Interviewer: The target is oocyte ribonuclease from Aquarana catesbeiana: QNWATFQQKHIINTPIINCNTIMDNNIYIVGGQCKRVNTFIISSATTVKAICTGVINMNVLSTTRFQLNTCTRTSITPRPCPYSSRTETNYICVKCENQYPVHFAGIGRCP

The starting antibody Fv, with heavy (HC) and light (LC) chains each numbered sequentially, is: VH: QVQLVQSGAEVKKPGASVKVSCKAFGYDPDHYDIHWVRQAPGQGLEWVGWIQFFNGVTNYAQKFQGRVTMTRDTSISTAYMELSRLRSDDTAVYYCARDDLYLEPLDIWGQGTMVTVSS VL: DIQMTQSPSSVSASVGDRVTIACRASESIYTNLNWYQQRPGKAPQLLIYAASSLQSGVPSRFSGSGSGTDFTLTINSLQPEDFATYYCQQFFSDPPTFGGGTKLEIK

Predicted structure:
């Protein structure tokens, strides 16, 4: 829930080969269970941070589209949990706090 | 504006099948799952299963495994639940509800479809 | 499967009262608990998710608390439109099971 954690969970510099592999990491355990969904933004941290320029505390929809890879859990099993993969190019919604992305809030529109 | 609209009430005999539809309006269904939940008259809520709209992957409650099939048609933003070999204790209102994978689960529910199974 | 036990099964109360409803999970679900309101003849509506997060548009007289196995829904200053049945649901593991419900009736 801060910029460091957001980068770790959501920003990568190369496309994902296998959701099952990348999601097999303790940072993707939520409430004792494999995280249901995680979207990876294939971009630089600088480009993603720019979404929040001048924004103190609100959800912001990006003005440009990003290459995204979304991993969605398909069942609950002993780790590694199975995930399906979806790729797309789309706008992203992030929660900005003090001009930093701190939460991934959605794809294509803000709540 | 965002809503789920279900098909109308059904009356069936034991042994028949029923297929209920759930059409999405006002949002992109590819980023949501659809859950099916039923409620027998005067009873509580019972989860039947879910379908991931994007890829068609399903998960069913053990009780319904082998009798339920969930599908979707992406071209018309519609999910379906088919329950076969109906019994009188399948009489219930069947709801669809969307699961916002990123935020609030089961935030929007359809109006419900009454399925009555009588001999 | 994780069993969800609600208590009481029904409660009678007056407008302006404070009401609490309990929900217990058979094993830890951390904070993966939702609360729903269902008015007679209507579909359920989400009130609270993640144990304590209020859904958009829900009045602030509703609040949720708890973690692990024990959870509560509190309604402060009960209003006429609050007379309904309330369900908890764990959203930690499949199947995402519901509690048996608590019917809130006007006294």
């Amino acid at each position: 829930q801060n910029w460091a954690t957001f980068q770790q969970k959501h920003i990568i510099n190369t496309p994902i080969i296998n959701c099952n592999t990348i999601m097999d990491n303790n940072i993707y355990i939520v409430g004792g269970q494999c995280k249901r969904v995680n979207t990876f933004i294939i971009s630089s941290a600088t480009t993603v941070k720019a979404i929040c320029t001048g924004v103190i505390n609100m959800n912001v929809l990006s003005t440009t589209r990003f290459q995204l890879n979304t991993c969605t859990r398909t069942s609950i099993t002993p780790r590694p949990c199975p995930y399906s993969s979806r790729t797309e190019t789309n706008y992203i919604c992030v929660k900005c706090e003090n001009q930093y992305p701190v939460h991934f809030a959605g794809i294509g529109r803000c709540p | 504006q965002v809503q789920l609209v279900q098909s109308g009430a059904e009356v069936k005999k034991p042994g028949a099948s029923v297929k209920v539809s759930c059409k999405a309006f006002g949002y992109d269904p590819d980023h949501y799952d659809i859950h099916w939940v039923r409620q027998a008259p005067g009873q509580g809520l019972e989860w039947v299963g879910w379908i991931q709209f994007f890829n068609g992957v399903t998960n069913y409650a053990q009780k319904f495994q082998g009798r339920v099939t969930m599908t979707r048609d992406t071209s018309i933003s519609t999910a379906y639940m088919e329950l076969s070999r109906l019994r009188s204790d399948d009489t219930a209102v069947y709801y669809c509800a969307r699961d916002d994978l990123y935020l609030e689960p089961l935030d929007i529910w359809g109006q419900g479809t009454m399925v009555t199974v009588s001999s | 499967d994780i069993q969800m036990t609600q208590s009481p099964s029904s409660v009678s109360a007056s407008v302006g009262d404070r009401v609490t409803i309990a929900c217990r999970a058979s094993e830890s679900i951390y904070t993966n608990l939702n609360w729903y309101q269902q008015r007679p003849g209507k579909a359920p509506q989400l009130l609270i998710y993640a144990a304590s997060s209020l859904q958009s548009g829900v009045p602030s007289r509703f609040s949720g608390s708890g973690s692990g196995t024990d959870f509560t829904l509190t309604i402060n200053s009960l209003q006429p439109e609050d007379f309904a049945t309330y369900y908890c649901q764990q959203f930690f593991s499949d199947p995402p099971t519901f509690g048996g419900g608590t019917k809130l009736e006007i006294k």

Designer: All structures and outcomes here are computed predictions, untested by experiment.

Interviewer: The first mutant is HC Y102W + LC F91Y. HC Y102 rests against target V37, F104 and I107 and hydrogen-bonds to T39, while LC F91 grazes target R36. Do these mutations undermine the starting design?

Designer: Yes, predicted binding weakens. No reliable pose emerges, so the contacts cannot tell us why.

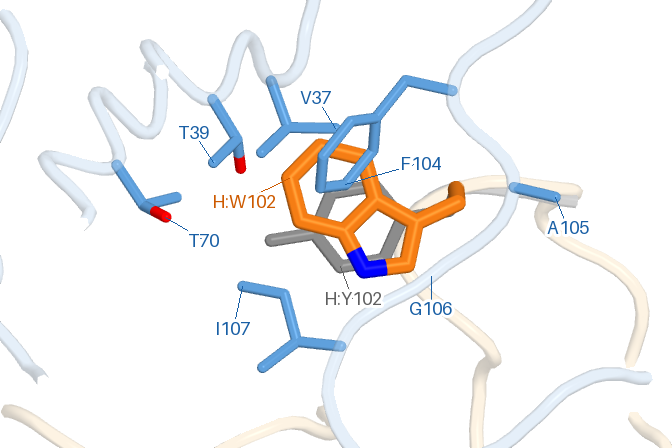
HC Y102W near target V37, T39 and F104, with the old side chain gray, the new one orange and target residues blue. Here and below, any dashes link polar atoms that lie close in one sampled model; the text goes by what most predictions agree on, which may be fewer bonds.

Interviewer: HC L101 touches target V37, and LC Y30 lies over target G31 and G32. Does HC L101Y + LC Y30S bind more tightly?

Designer: No, less tightly, by prediction. The binder's placement becomes uncertain, and neither mutation can be singled out.

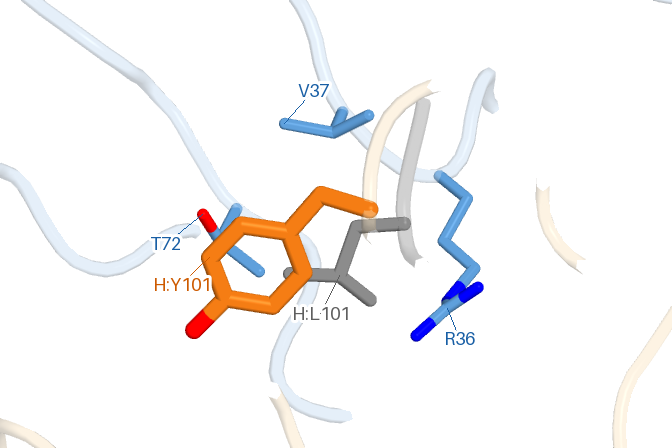
HC L101Y near target R36, V37 and T72.

Interviewer: HC Q52 hydrogen-bonds to the target's R73 backbone, and LC F92 contacts target G32 and Q33. Does HC Q52R + LC F92Y attach better?

Designer: Yes, it is predicted to, and becomes the current lead. HC R52 hydrogen-bonds to target S84 and the T72 and R73 backbones, while LC Y92 keeps target Q33. HC F54 adds packing against target S84 and S85, and HC L101 against target T72. This broader contact may help, though either mutation could be responsible.

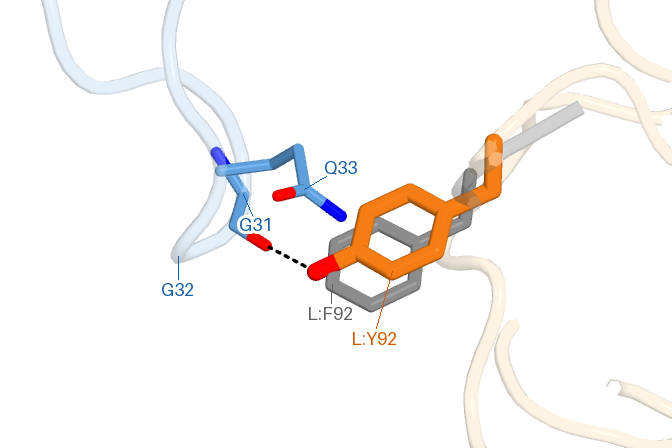
LC F92Y near target G31, G32 and Q33.

Interviewer: HC D30 holds target R86 through a salt bridge, packing and a backbone hydrogen bond. HC V57 skims target T74 and S84. Should HC D30T + HC V57N keep, gain or lose binding?

Designer: It is expected to lose binding. HC T30 hydrogen-bonds to target R86 but cannot pair with its charge, and HC N57 stays peripheral. The missing salt bridge may contribute, as may HC W50 losing target T74.

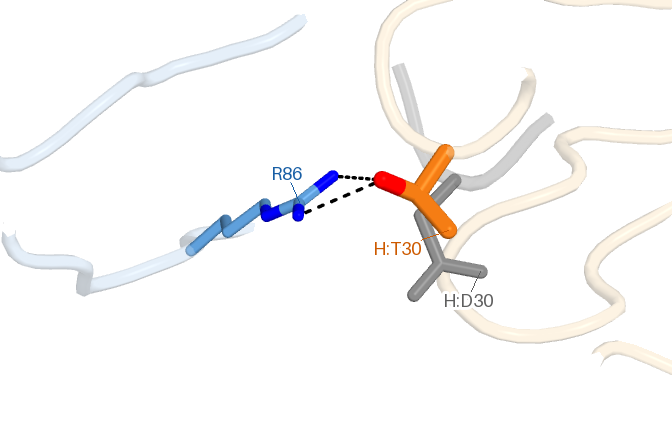
HC D30T near target R86.

Interviewer: HC L101 now contacts target V37 and T72, and LC F91 grazes target R36. Does HC L101P + LC F91L undermine the current lead?

Designer: No, it keeps pace in the predictions, but is not adopted. The proline preserves both contacts, and LC L91 only brushes target R73 and I76. Gains and losses elsewhere may cancel.

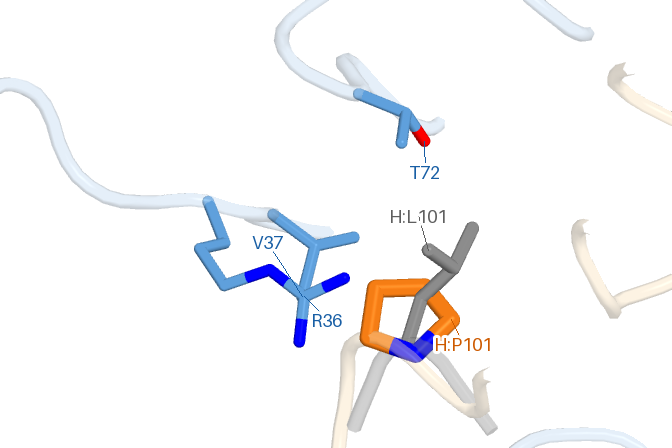
HC L101P near target R36, V37 and T72.

Interviewer: HC R52 bonds to target T72, R73 and S84, and LC Y30 covers target G31. Does HC R52N + LC Y30Q bind more tightly?

Designer: No, about as tightly in the model, so the current lead stays. Both positions largely let go and the pose shifts. Salt bridges gained from HC D28 to target R86 and HC D33 to target R36 may compensate.

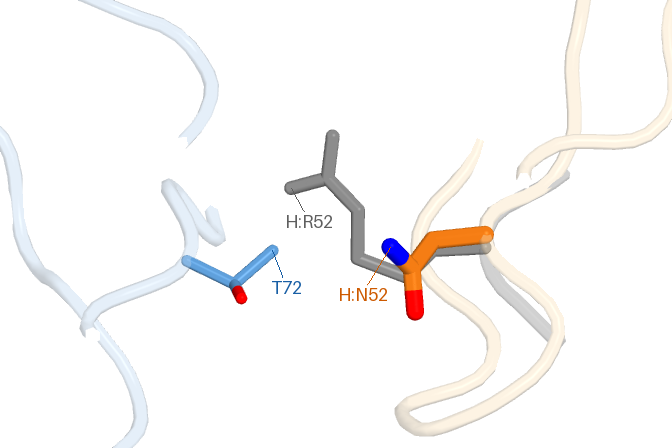
HC R52N near target T72, with the old binder overlaid on the new pose.

Interviewer: HC R52Q + HC P105T replaces that same arginine and a proline that grazes target R36. Does the binder attach better?

Designer: Yes, predicted attachment improves, making this the current lead. HC Q52 keeps only the bond to the target's R73 backbone. HC T105 has no stable contact, but HC E104 now leans on target R36. Removing the proline may let that loop settle differently, though its effect is not isolated.

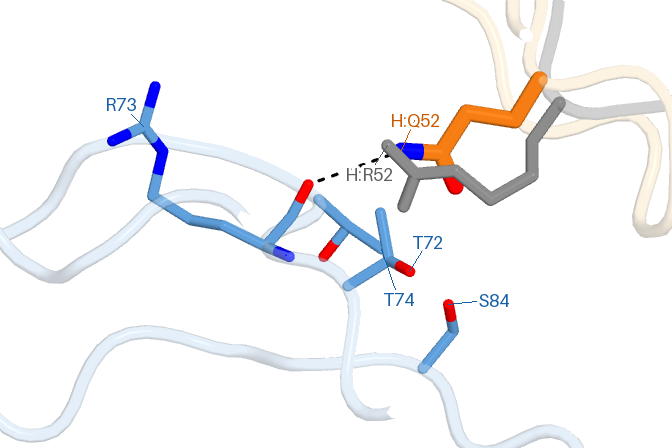
HC R52Q near target T72, R73 and S84.

Interviewer: HC H31 contacts target R86, E88 and I107, hydrogen-bonding to E88, and HC Q52 has its backbone bond. Should HC H31R + HC Q52R keep, gain or lose binding?

Designer: It is expected to keep it, and the current lead stands. HC R52 recovers its bonds, and HC R31 forms a salt bridge with target E88. However, it also approaches the positive target R86, which loses its bridge to HC D30, plausibly offsetting the gains.

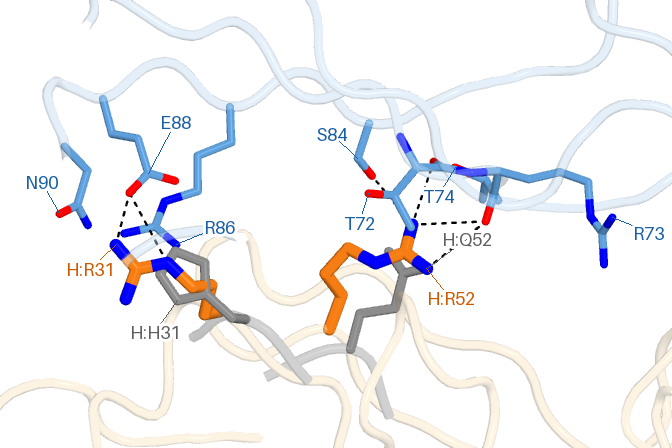
HC H31R + HC Q52R near target T72, R73, S84, R86 and E88.

Interviewer: HC L101 currently touches target V37. Does HC L101P alone undermine the current lead?

Designer: No, it builds on it in the predictions and is carried forward. Proline contacts both target R36 and V37, and may steady the loop. Its earlier neutral showing could reflect the accompanying LC F91L or the different background.

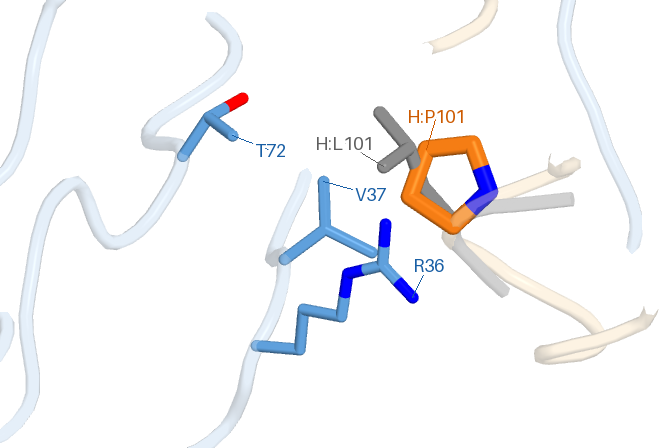
HC L101P near target R36, V37 and T72.

Interviewer: HC Y27 has no lasting target contact. Does HC Y27W bind more tightly?

Designer: No, modelled binding is about equal, so tyrosine stays. Tryptophan also finds no steady partner, which probably explains the indifference.

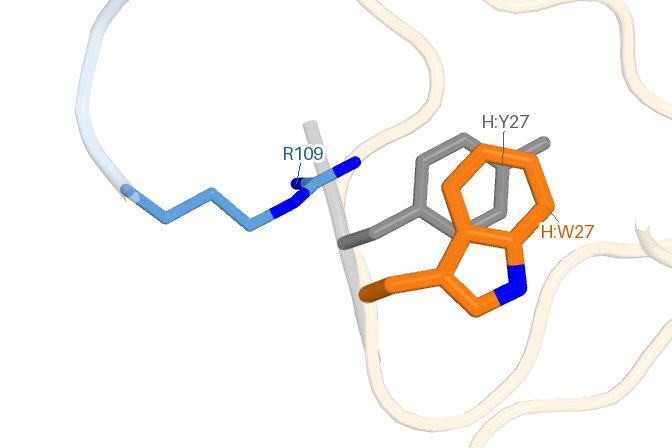
HC Y27W with target R109.

Interviewer: HC Y102 contacts target V37 and F104 and hydrogen-bonds to T39, while LC P95 has no stable contact. Does HC Y102I + LC P95A attach better?

Designer: Yes, it is predicted to, and becomes the current lead. HC I102 keeps only target F104, and LC A95 makes no steady contact. Its neighbour LC D94, however, gains a salt bridge to target R73, packing against S75 and a bond to the I76 backbone. Losing the proline may free that aspartate to engage.

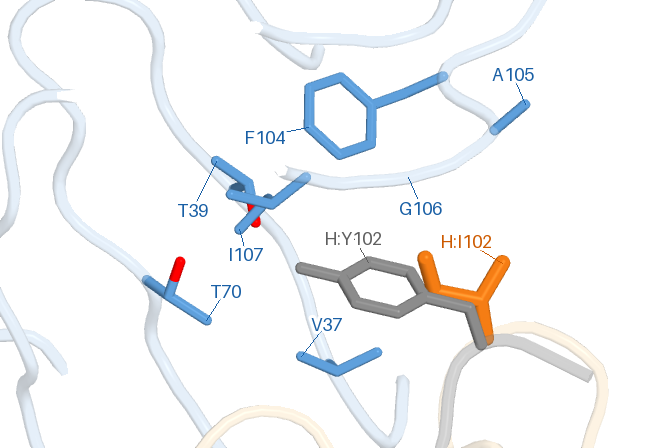
HC Y102I near target V37, T39 and F104.

Interviewer: LC D94Y replaces that aspartate, which holds target R73, S75 and I76. Should it keep, gain or lose binding?

Designer: It is expected to lose binding. Tyrosine still lies against target S75 and I76 and bonds to the T74 backbone, but the R73 salt bridge and I76 hydrogen bond disappear. Negative charge appears more useful here than bulk.

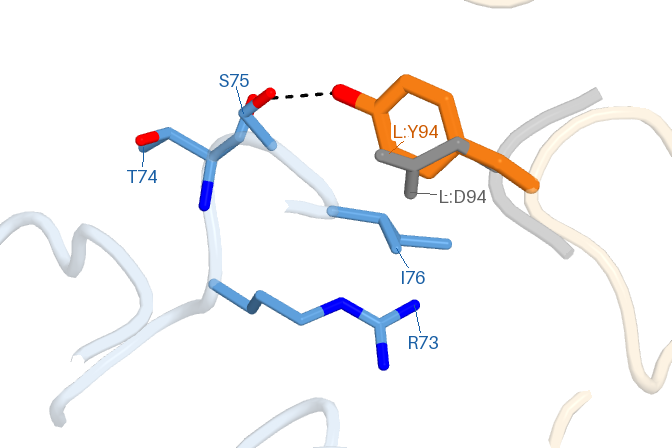
LC D94Y near target R73, T74, S75 and I76.

Interviewer: HC H31 bonds to target E88 and touches I107, and LC Y30 covers target G31. Does HC H31N + LC Y30T undermine the current lead?

Designer: Yes, predicted binding falls sharply. HC N31 trades its contacts for a hydrogen bond to target R86, LC T30 scarcely reaches target G31, and HC P101 loses target V37. The smaller side chains probably fill the interface less well.

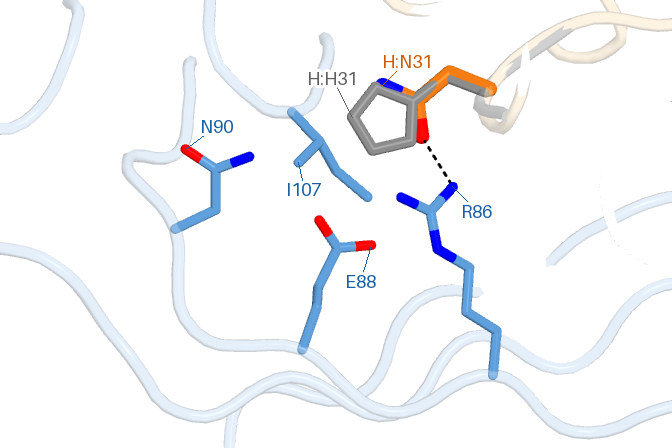
HC H31N near target R86, E88 and I107.

Interviewer: HC Q52Y + LC Y30S changes the residues touching the target's R73 backbone and G31, respectively. Does it bind more tightly?

Designer: No, far less tightly, by prediction, with no dependable pose to inspect. A rigid ring may fit poorly where glutamine, arginine and asparagine are accommodated, but that is conjecture.

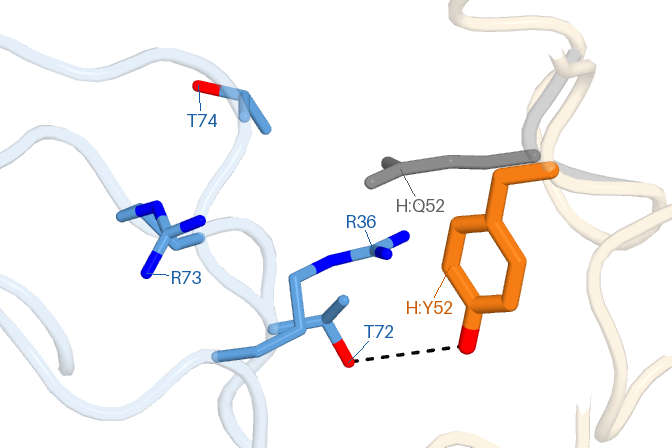
HC Q52Y near target T72, R73 and T74.

Interviewer: HC I102 touches target F104, and LC Y30 still covers target G31. Does HC I102Y + LC Y30S attach better?

Designer: No, predicted attachment is about as before, and the current lead remains. HC Y102 regains target V37 and T39, while LC S30 only brushes target G31. These effects may balance. The result also hints that serine's partner mutations contribute to the earlier losses.

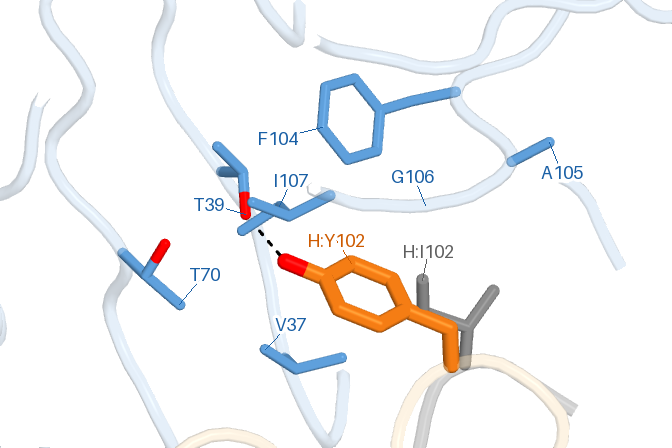
HC I102Y near target V37, T39 and F104.

Interviewer: HC F54 lies against target R86, and LC Y30 against target G31. Should HC F54E + LC Y30T keep, gain or lose binding?

Designer: It is expected to lose binding. HC E54 gains a salt bridge with target R86 and a hydrogen bond to S84, and LC T30 keeps target G31. But HC H31 and HC P101 lose packing against target E88 and V37, respectively, which may outweigh the new bonds.

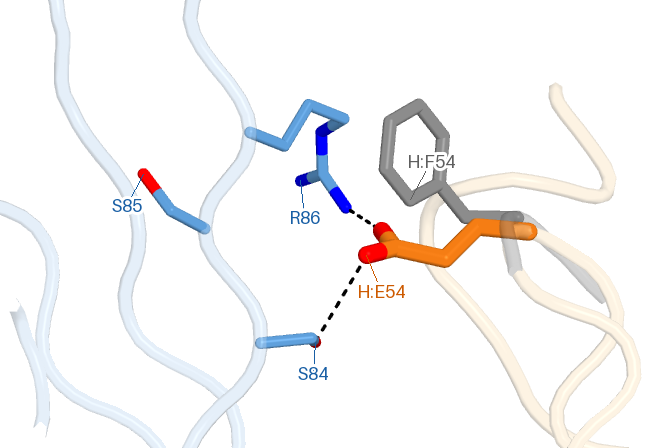
HC F54E near target S84, S85 and R86.

Interviewer: HC F54E + LC S93L replaces the same ring beside target R86, plus a serine grazing target I76. Does it undermine the current lead?

Designer: Yes, the predicted loss is large. The salt bridge forms again and LC L93 contacts target Q33 and I76, but LC Y92, LC D94 and HC P101 lose packing against target Q33, S75 and V37, respectively. Leucine may displace its neighbours, and glutamate may not repay the cost of shedding water.

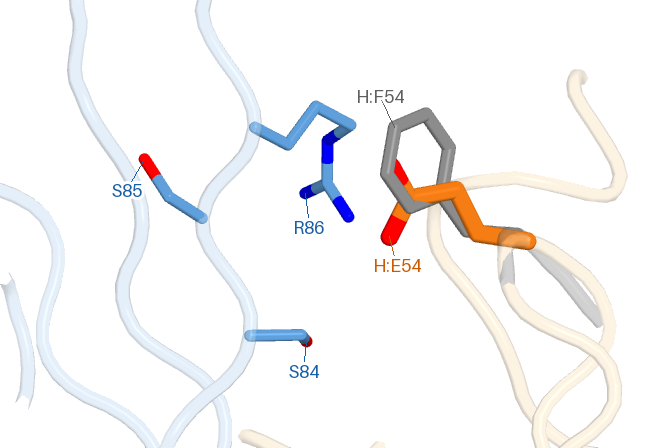
HC F54E beside target S84, S85 and R86.

Interviewer: Which design comes out best?

Designer: The one carrying HC L101P + HC Y102I + HC P105T + LC F92Y + LC P95A. It is predicted to bind far better than the start, with a confidently modelled interface: VH: QVQLVQSGAEVKKPGASVKVSCKAFGYDPDHYDIHWVRQAPGQGLEWVGWIQFFNGVTNYAQKFQGRVTMTRDTSISTAYMELSRLRSDDTAVYYCARDDPILETLDIWGQGTMVTVSS VL: DIQMTQSPSSVSASVGDRVTIACRASESIYTNLNWYQQRPGKAPQLLIYAASSLQSGVPSRFSGSGSGTDFTLTINSLQPEDFATYYCQQFYSDAPTFGGGTKLEIK

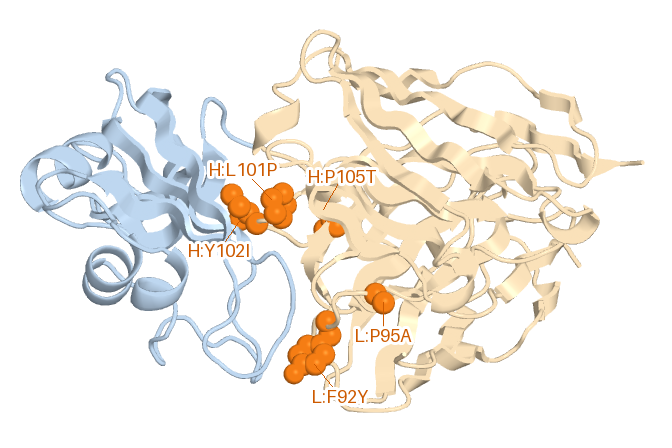
The final complex, with the target pale blue, the binder pale orange and side chains that differ from the start as orange spheres.

Interviewer: What does this target want from a binder?

Designer: The predictions favor well-placed acids facing its arginines: HC D33 and HC D99 at target R36, and LC D94 at target R73. Around target R86, they favor keeping HC D30 and the aromatic HC F54, with HC H31 reaching target E88 and I107. Polar HC Q52 and HC N55 suit the target's R73 backbone and S84.

Packing comes from compact HC P101 at target R36 and V37, isoleucine or tyrosine at HC 102 against target F104, and LC Y92 at target G31 and Q33. Replacing the prolines at HC 105 and LC 95 accompanies gains, though neither change is isolated.

The predictions argue against trading LC D94 for tyrosine. Less certainly, because these come in pairs, they disfavor tyrosine at HC 52 or HC 101, tryptophan at HC 102, asparagine at HC 31 and glutamate at HC 54, where a new salt bridge comes with lost packing elsewhere.